# Redesigning an antibody Fv against a PemK family regulator

The target is a PemK family transcriptional regulator from Bacillaceae: MIKTVKRGEVYLANMDTDVQGVLIVQNNRGNLFSPTTIVLEIKDTKIDYFSLRTIDKSRLIKRVGQLSTYQMQQVSENMTAVILGVREPALV

The starting Fv, with heavy chain (HC) and light chain (LC) each numbered sequentially: VH: QVQLVQSGPEVKKPGASVKVSCKASGYTFTNYSISWVRQAPGQGLEWLGWISSSSGDTNYAQKFQGRVTMTTDTSTSTASMELRSLRSDDTAVYYCARLDFNSGLDIEHGGSGGMAPWGQGTLVTVSS VL: DIQMTQSPVSLSASVGDRVTITCRASQSIYDGLNWYQQKPGRAPKLLIYYADLLQTGGPSRFSGRGSETEFSLTISSLQPEDFATYYCQQSYSLPFTFGQGTKLEIK

Predicted complex (target, then binder):
Amino acid sequence: MIKTVKRGEVYLANMDTDVQGVLIVQNNRGNLFSPTTIVLEIKDTKIDYFSLRTIDKSRLIKRVGQLSTYQMQQVSENMTAVILGVREPALV
Amino acid sequence: QVQLVQSGPEVKKPGASVKVSCKASGYTFTNYSISWVRQAPGQGLEWLGWISSSSGDTNYAQKFQGRVTMTTDTSTSTASMELRSLRSDDTAVYYCARLDFNSGLDIEHGGSGGMAPWGQGTLVTVSS
Amino acid sequence: DIQMTQSPVSLSASVGDRVTITCRASQSIYDGLNWYQQKPGRAPKLLIYYADLLQTGGPSRFSGRGSETEFSLTISSLQPEDFATYYCQQSYSLPFTFGQGTKLEIK
């Protein structure tokens, strides 16, 4: 039973009809106090920035990895561009 | 029903090439990578490589680098593997298999999961 | 390349027995280990992934344990349909590599 998650961790999760990999992107204050977390799905070697989901932590099966601080800076930049529309990627 | 269905058996001469196809159904093809694994008669399993169904990026086992080409056709949900310059020790059953989870990263950063489902296998026989 | 060594190579057992098959990696693979079952003339079937996770729809009598270099697959009460060859496979680094297999036969 997974009770505490951290931003940057990679989990296997029960999603809808199958098990998928997810990256935790919710901040750690939210992760500490909420029964839910916010994830990006990992599909076929890539983080899918269009598959942002809020899920109940009970869907998390197993922690399988953690991105570095440097890798998470890249994720944050991509989320800013794709989800918030602040800076758009060149030639998207 | 998640399913991988492969092309039929092949008989080839040394020096020839063979192309094995693998048609996926029952899932979103571009959400998963496809691995290729072979099994010589009476022997164990040997991994040849994988291809990302969404990007077409490949990663081949070094033993097969230069002789193998993997491709996908997303319009037909089909993966293909071509093995060139065949030798008698290439005689094997060739399987495609879906890589259930592939982060594209090393194990500490996400790694890869198991392979499921597998195609039914394609016997390739190389003989003079 | 990471060598995977299974033990025993073959095993005879009776229905209802508790059976354990082991797999050793030539270097640490953390929990990046999968187990497959293969019956003659059939494709392998995934049983266990990430060392201890049972594949969806898999029988609960199968369990995996281990980390780093030593892993095991246990069948708690052997059934007639469990007679097959079992392979471990590491997914820690490329190329993916398999153990040589353990053939489980009826006594």
């Amino acid at each position: 039973m997974i009770k505490t998650v951290k931003r940057g961790e990679v989990y296997l999760a029960n999603m809808d009809t199958d098990v998928q990999g997810v990256l935790i992107v919710q901040n750690n204050r939210g992760n500490l106090f909420s029964p839910t977390t916010i994830v990006l799905e990992i599909k076929d070697t890539k983080i899918d920035y269009f598959s942002l989901r809020t899920i109940d932590k009970s869907r998390l099966i197993k922690r399988v990895g953690q991105l570095s601080t440097y890798q998470m800076q890249q994720v944050s930049e991509n989320m800013t561009a794709v989800i918030l529309g602040v800076r758009e990627p060149a030639l998207v | 029903q998640v399913q991988l269905v492969q092309s039929g058996p092949e008989v080839k001469k040394p020096g020839a090439s063979v192309k094995v196809s693998c048609k996926a159904s029952g899932y979103t093809f571009t959400n998963y990578s496809i691995s290729w694994v072979r099994q010589a008669p009476g022997q164990g399993l040997e991994w040849l490589g994988w291809i990302s169904s969404s990007s077409g990026d490949t990663n081949y086992a070094q033993k097969f680098q230069g002789r193998v080409t993997m491709t996908t056709d997303t319009s037909t949900s089909t993966a293909s593997m071509e093995l060139r310059s065949l030798r008698s020790d290439d005689t094997a059953v060739y399987y495609c298999a879906r890589l259930d989870f592939n982060s594209g990263l090393d194990i500490e950063h996400g790694g890869s999961g198991g392979m499921a489902p597998w195609g039914q296998g394609t016997l390739v026989t190389v003989s003079s | 390349d990471i060598q995977m060594t299974q033990s025993p190579v073959s095993l005879s057992a009776s229905v209802g027995d508790r059976v354990t098959i082991t797999c050793r990696a030539s270097q640490s693979i953390y929990d990046g280990l999968n187990w497959y079952q293969q019956k003659p003339g059939r494709a392998p079937k995934l049983l266990i992934y990430y060392a201890d996770l049972l594949q969806t729809g898999g029988p609960s009598r199968f369990s995996g344990r281990g980390s780093e270099t030593e892993f095991s697959l246990t069948i708690s009460s052997l059934q007639p349909e469990d007679f097959a060859t079992y392979y471990c496979q590491q997914s820690y680094s490329l190329p993916f590599t398999f153990g040589q297999g353990t053939k489980l036969e009826i006594k």

All structures and binding effects here are computer predictions, not measurements.

## HC Leu105Asp

Q: What does an acid in place of this CDR-H3 leucine do?

A: Predicted affinity is far lower, so the starting design remains the baseline. HC Leu105 only grazes target Leu67 and Gln71, yet the mutant cannot be placed confidently. Such light contacts do not explain the loss; the leucine may support the loop's shape.

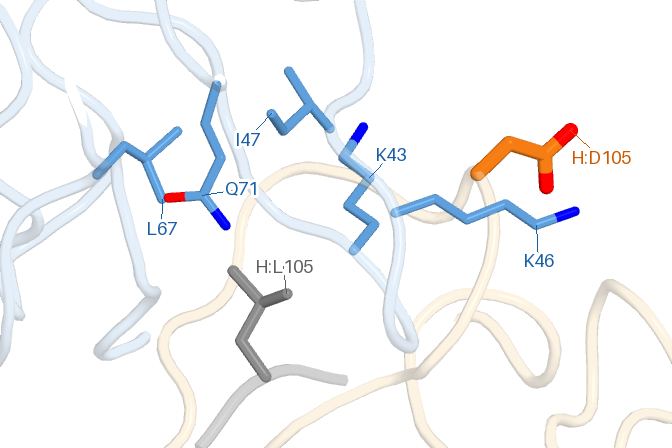
HC Leu105Asp overlaid on the baseline pose, with the old side chain gray, the new one orange, and target residues including Leu67 and Gln71 blue. These views use one predicted model apiece and draw its polar contacts as dashes; the description keeps to bonds found in a majority of the models.

## HC Ser55Asp

Q: How does an aspartate fare in CDR-H2?

A: The mutant is predicted to bind more tightly and becomes the baseline. HC Ser55 makes only glancing contact with target Asp44 and Lys46. Aspartate packs against that lysine and forms a salt bridge with it, which probably accounts for the gain.

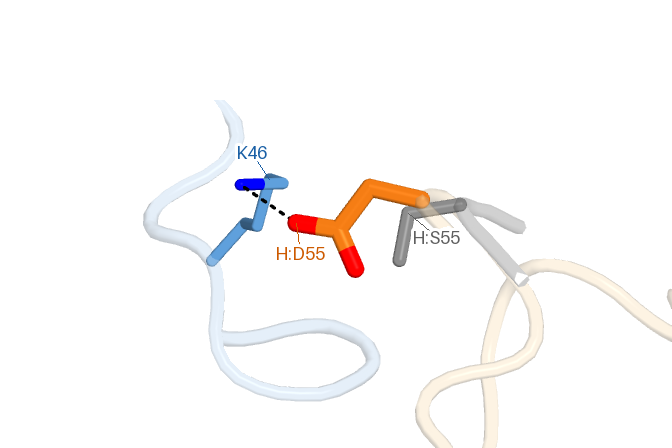
HC Ser55Asp beside target Lys46.

## HC Ser103Gly, HC Leu105Gly and LC Leu94Pro

Q: What follows from two glycines in CDR-H3 and a proline in CDR-L3?

A: The trio is predicted to diminish binding sharply and is dropped. No reliable pose emerges, although HC Ser103 merely brushes target Ile42 and Thr45, HC Leu105 is similarly peripheral, and LC Leu94 has no consistent contact. Altered loop flexibility is a possible cause.

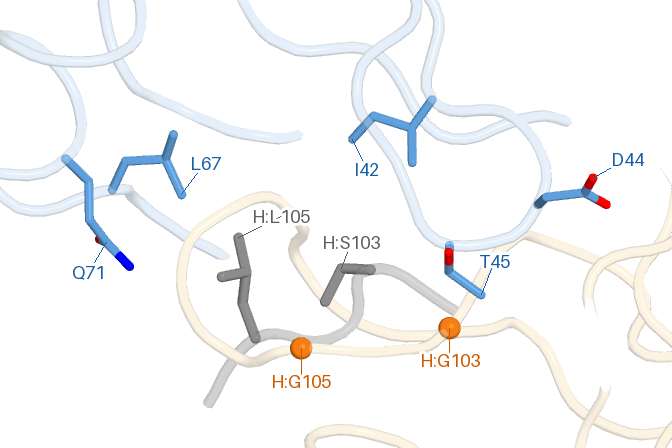
HC Ser103Gly and Leu105Gly near target Ile42, Thr45, Leu67 and Gln71.

## HC Tyr32Ile, HC Asn102Leu and LC Tyr50Ile

Q: What happens with aliphatic side chains in CDR-H1, CDR-H3 and CDR-L2?

A: Predicted affinity is much lower, and the baseline stays. HC Tyr32 hydrogen-bonds to target Asp18, HC Asn102 rests on target Thr45, and LC Tyr50 lies against target Leu12, Lys62 and Val64. The new side chains cannot hydrogen-bond, and the pose becomes uncertain, but no single replacement can be blamed.

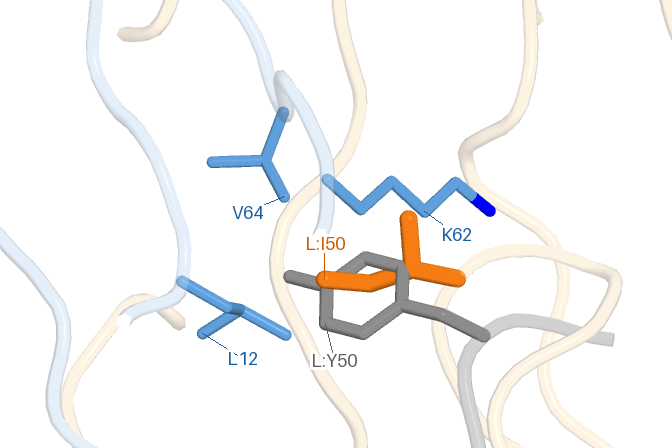
LC Tyr50Ile with target Leu12, Lys62 and Val64.

## HC Asn102Ser

Q: What about a shorter polar residue at this CDR-H3 position?

A: This mutant is predicted to bind more weakly and is set aside. HC Asn102 packs on target Thr45, and their backbones share a hydrogen bond. Serine keeps neither contact, despite a new bond elsewhere from HC Ser52 to target Lys46. The longer side chain may help seat the backbone.

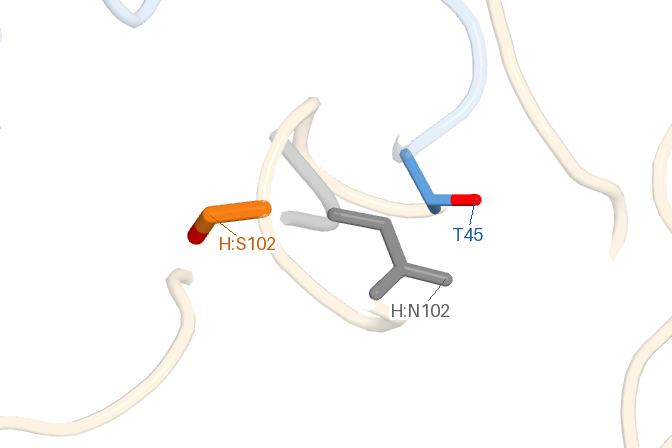
HC Asn102Ser beside target Thr45.

## HC Tyr32Arg, HC Asn102Asp and HC Ile107Gly

Q: How do two new charges and a glycine affect CDR-H1 and CDR-H3?

A: Predicted affinity is lower, so none is kept. HC Arg32 turns the hydrogen bond with target Asp18 into a salt bridge, and HC Asp102 still packs on target Thr45 and bonds to its backbone. However, HC Gly107 gives up isoleucine's packing on target Val10, Val64 and Gly65.

Elsewhere, HC Leu105 gains contact with target Ile47, but HC Asn31, HC Phe101 and LC Tyr50 each lose some packing, and HC Asp55 nears the like-charged target Asp44. These costs may outweigh the salt bridge.

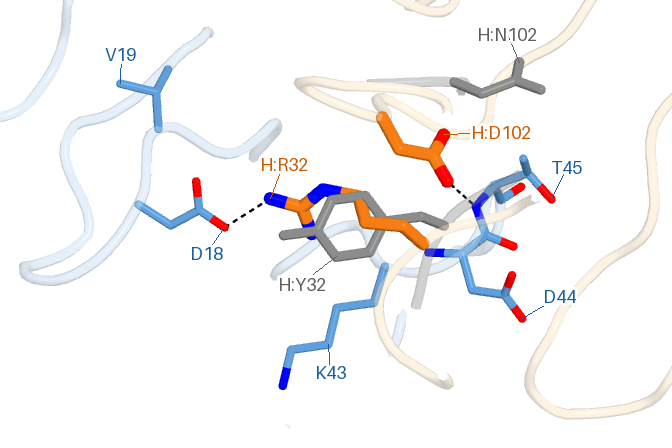
HC Asn102Asp and Tyr32Arg with target Asp18 and Thr45.

## HC Ser54Thr, HC Leu105Gln and LC Leu53Gly

Q: What comes of changing CDR-H2, CDR-H3 and CDR-L2 together?

A: The mutant is predicted to bind far more weakly and is discarded. In the baseline, HC Ser54 hydrogen-bonds to target Asp44 through both backbone and side chain, and LC Leu53 packs on target Ile61 and Lys62. Threonine might crowd the first site, glycine strips the second, and HC 105 again loses its leucine. Any of these could underlie the unresolved pose.

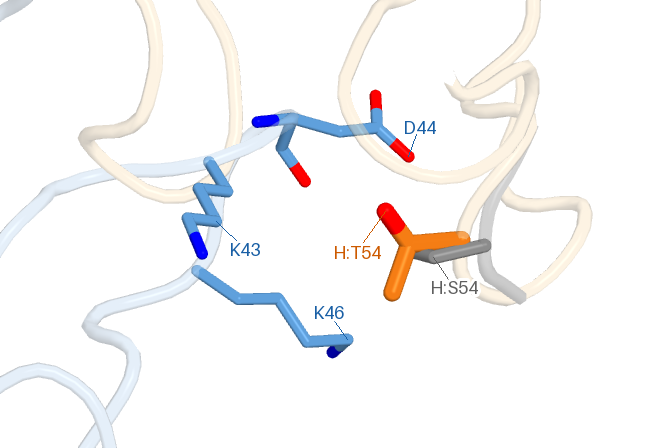
HC Ser54Thr overlaid on the baseline pose, near target Lys43, Asp44 and Lys46.

## LC Tyr49Arg and LC Tyr50Phe

Q: What is the effect of replacing these neighbors where the framework meets CDR-L2?

A: Predicted affinity is far lower, leaving the baseline unchanged. Both tyrosines cover target Leu12, and the mutant has no dependable pose. Arginine brings charge to a nonpolar patch, while phenylalanine keeps the ring but drops the hydroxyl. Their effects cannot be separated.

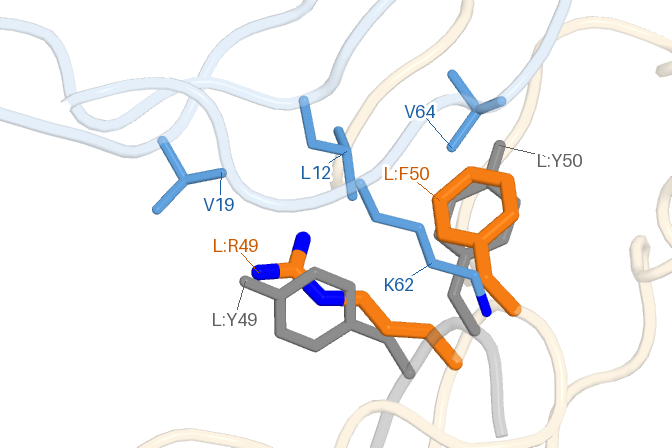
LC Tyr50Phe and Tyr49Arg with target Leu12, Val19, Lys62 and Val64.

## HC Phe101Trp and LC Asp52Ala

Q: How does a larger CDR-H3 ring combine with an alanine in CDR-L2?

A: The pair is predicted to diminish binding greatly and is not kept. HC Phe101 nestles against target Leu12, Gly21 and Ile42, where tryptophan may be too bulky. Alanine cannot make LC Asp52's salt bridge with target Lys62. Either change could leave the complex poorly defined.

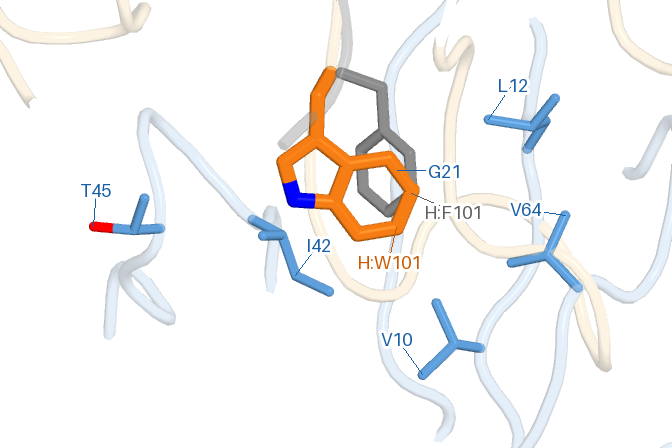
HC Phe101Trp overlaid on the baseline pose, among target Leu12, Gly21 and Ile42.

## HC Tyr32Asn and LC Tyr50Ile

Q: What if these CDR-H1 and CDR-L2 tyrosines both become smaller residues?

A: Binding is predicted to be much weaker, so the baseline holds. Asparagine may fall short of target Asp18, and isoleucine lacks the broad ring that covers target Leu12, Lys62 and Val64. With no credible pose, both explanations remain guesses.

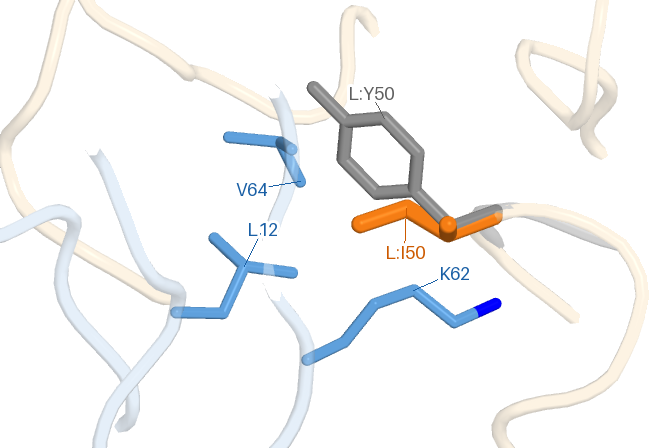
LC Tyr50Ile overlaid on the baseline pose, with target Leu12, Lys62 and Val64.

## LC Tyr50Glu

Q: What does glutamate alone do at this CDR-L2 position?

A: Predicted affinity is far lower, and the tyrosine stays. An acid could in principle pair with target Lys62, but the mutant finds no settled position. This isolated replacement suggests that tyrosine's packing on target Leu12, Lys62 and Val64 matters, consistent with the losses in the mutants carrying isoleucine or phenylalanine here.

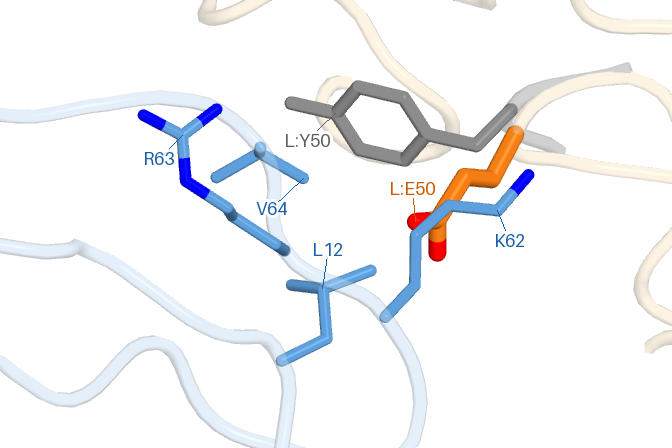
LC Tyr50Glu overlaid on the baseline pose, with target Leu12, Lys62, Arg63 and Val64.

## HC Trp50Phe, HC Phe101Trp and LC Leu53Phe

Q: How do three aromatic replacements in CDR-H2, CDR-H3 and CDR-L2 fare?

A: They are predicted to diminish binding steeply and are left behind. HC Trp50, which packs on target Thr45, shrinks, while HC Phe101 and LC Leu53 grow at sites already in contact. The pose is unreliable, perhaps because shape matters here as well as hydrophobicity.

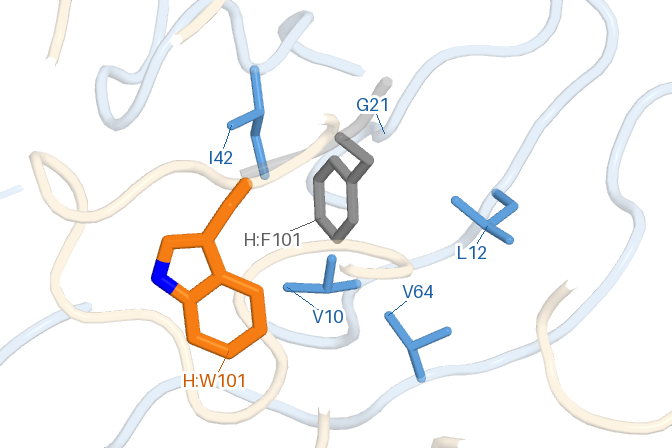
HC Phe101Trp overlaid on the baseline pose, among target Val10, Leu12, Gly21, Ile42 and Val64.

## HC Thr30Ser and HC Ser103Pro

Q: What do a serine in CDR-H1 and a proline in CDR-H3 bring?

A: Predicted affinity is higher, and both enter the baseline. Their own contacts stay faint, with HC 30 near target Asp44 and HC 103 near target Ile42 and Thr45. Elsewhere, HC Phe101 gains packing on target Val10, and LC Asp31 on target Lys62. Proline may stiffen the loop helpfully, though neither replacement is tested alone.

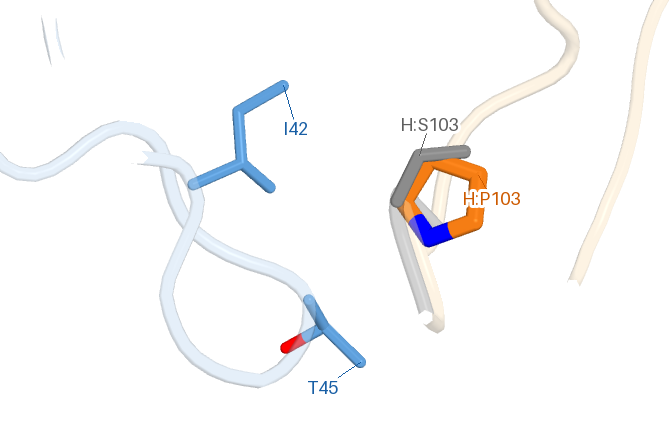
HC Ser103Pro near target Ile42 and Thr45.

## HC Tyr32Arg and HC Asp106Asn

Q: What happens when CDR-H1 gains a positive charge and CDR-H3 loses a negative one?

A: The pair is predicted to boost binding and is carried forward. Where tyrosine hydrogen-bonds to target Asp18, HC Arg32 forms a salt bridge and also bonds to the backbone of target Val19. HC 106 goes from a backbone hydrogen bond with target Gln71 to a passing contact. Arginine is the likelier contributor, and its earlier mutant may have suffered from the accompanying replacements.

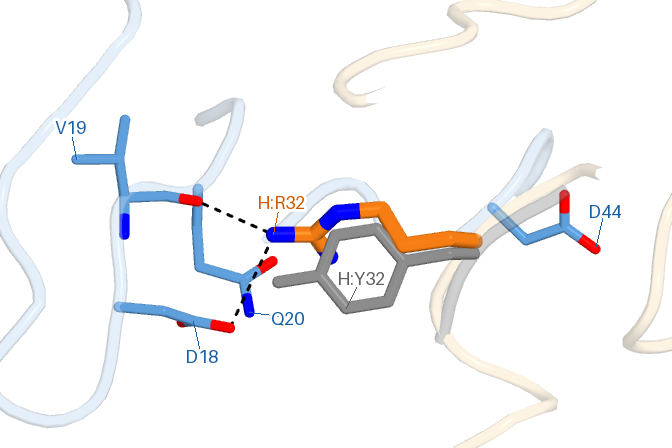
HC Tyr32Arg with target Asp18, Val19 and Gln20.

## HC Asn31Asp, HC Leu99Ile and HC Asp100Ile

Q: How does an acid in CDR-H1 combine with two isoleucines in CDR-H3?

A: This mutant is predicted to bind more tightly and becomes the baseline. HC Asp31 keeps asparagine's packing on target Lys43 and its backbone bond with target Asp44. HC 99 and 100 have no lasting target contact before or after.

However, HC Arg98 gains a salt bridge with target Asp18 and HC Asn102 recovers its backbone bond with target Thr45, while HC Asp55 loses packing on target Lys46. The benefit may be indirect, perhaps through a repositioned CDR-H3.

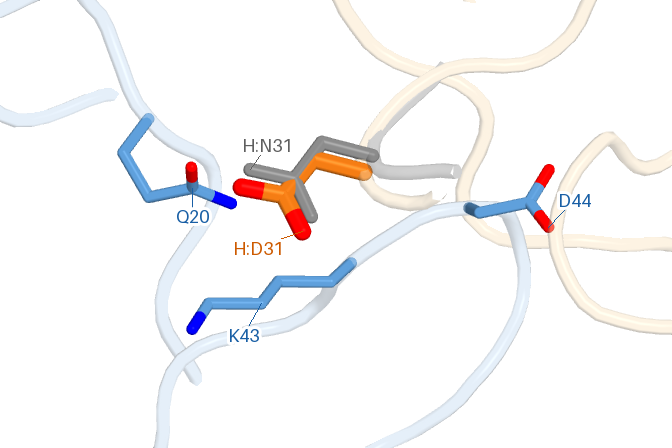
HC Asn31Asp near target Gln20, Lys43 and Asp44.

## HC Arg32Tyr, HC Asp55Ser and HC Pro103Gly

Q: What results from restoring two starting residues and adding a glycine to CDR-H3?

A: Predicted affinity is much lower, so the baseline stands. HC Tyr32 offers only a hydrogen bond to target Asp18, replacing arginine's salt bridge and its bonds to target Val19 and Gln20. HC Ser55 forfeits the salt bridge with target Lys46, and HC Gly103 loses proline's faint contacts. The two missing charge pairs plausibly explain much of the drop.

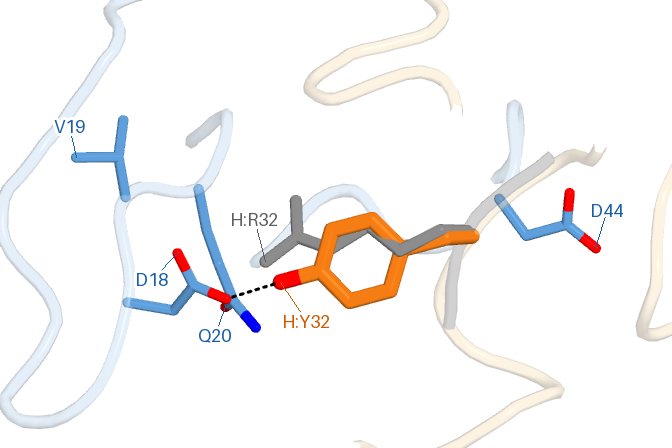
HC Arg32Tyr with target Asp18, Val19 and Gln20.

## The resulting design

The best design carries HC Thr30Ser, Asn31Asp, Tyr32Arg, Ser55Asp, Leu99Ile, Asp100Ile, Ser103Pro and Asp106Asn, with the LC unchanged. It is predicted to bind far more tightly than the start, with a confidently modelled interface.

Its sequence is: VH: QVQLVQSGPEVKKPGASVKVSCKASGYTFSDRSISWVRQAPGQGLEWLGWISSSDGDTNYAQKFQGRVTMTTDTSTSTASMELRSLRSDDTAVYYCARIIFNPGLNIEHGGSGGMAPWGQGTLVTVSS VL: DIQMTQSPVSLSASVGDRVTITCRASQSIYDGLNWYQQKPGRAPKLLIYYADLLQTGGPSRFSGRGSETEFSLTISSLQPEDFATYYCQQSYSLPFTFGQGTKLEIK

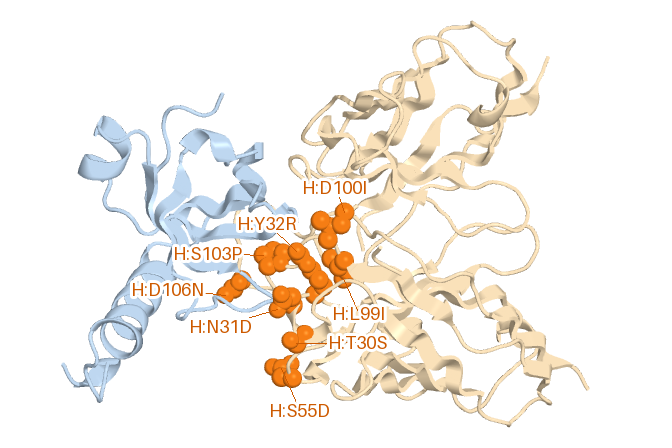
The final complex, with the target pale blue, the binder pale orange and the side chains that differ from the start as orange spheres.

## What this target wants from a binder

The predictions favor a closely fitted nonpolar center. HC Phe101 covers target Val10, Leu12, Gly21, Ile42 and Val64, supported by aromatic LC Tyr49 and Tyr50 and aliphatic LC Leu53 and HC Ile107.

Around it, they favor complementary charges: HC Arg32 and Arg98 for target Asp18, HC Asp55 for target Lys46, and LC Asp31 and Asp52 for target Lys62. Small serines at HC 33 and 52 to 54 hydrogen-bond to target Asp44, while HC Asn102 and Trp50 hold target Thr45. At the edge, the backbones of HC Asn106 and Glu108 bond to target Gln71 and Gln66.

Single replacements argue against an acid at LC 50 or HC 105 and against serine at HC 102. Combined mutants suggest, less directly, avoiding extra bulk at HC 101 and glycines at HC 103, 105 and 107. Even residues that hardly meet the target can change predicted affinity, probably by shaping the loops that do.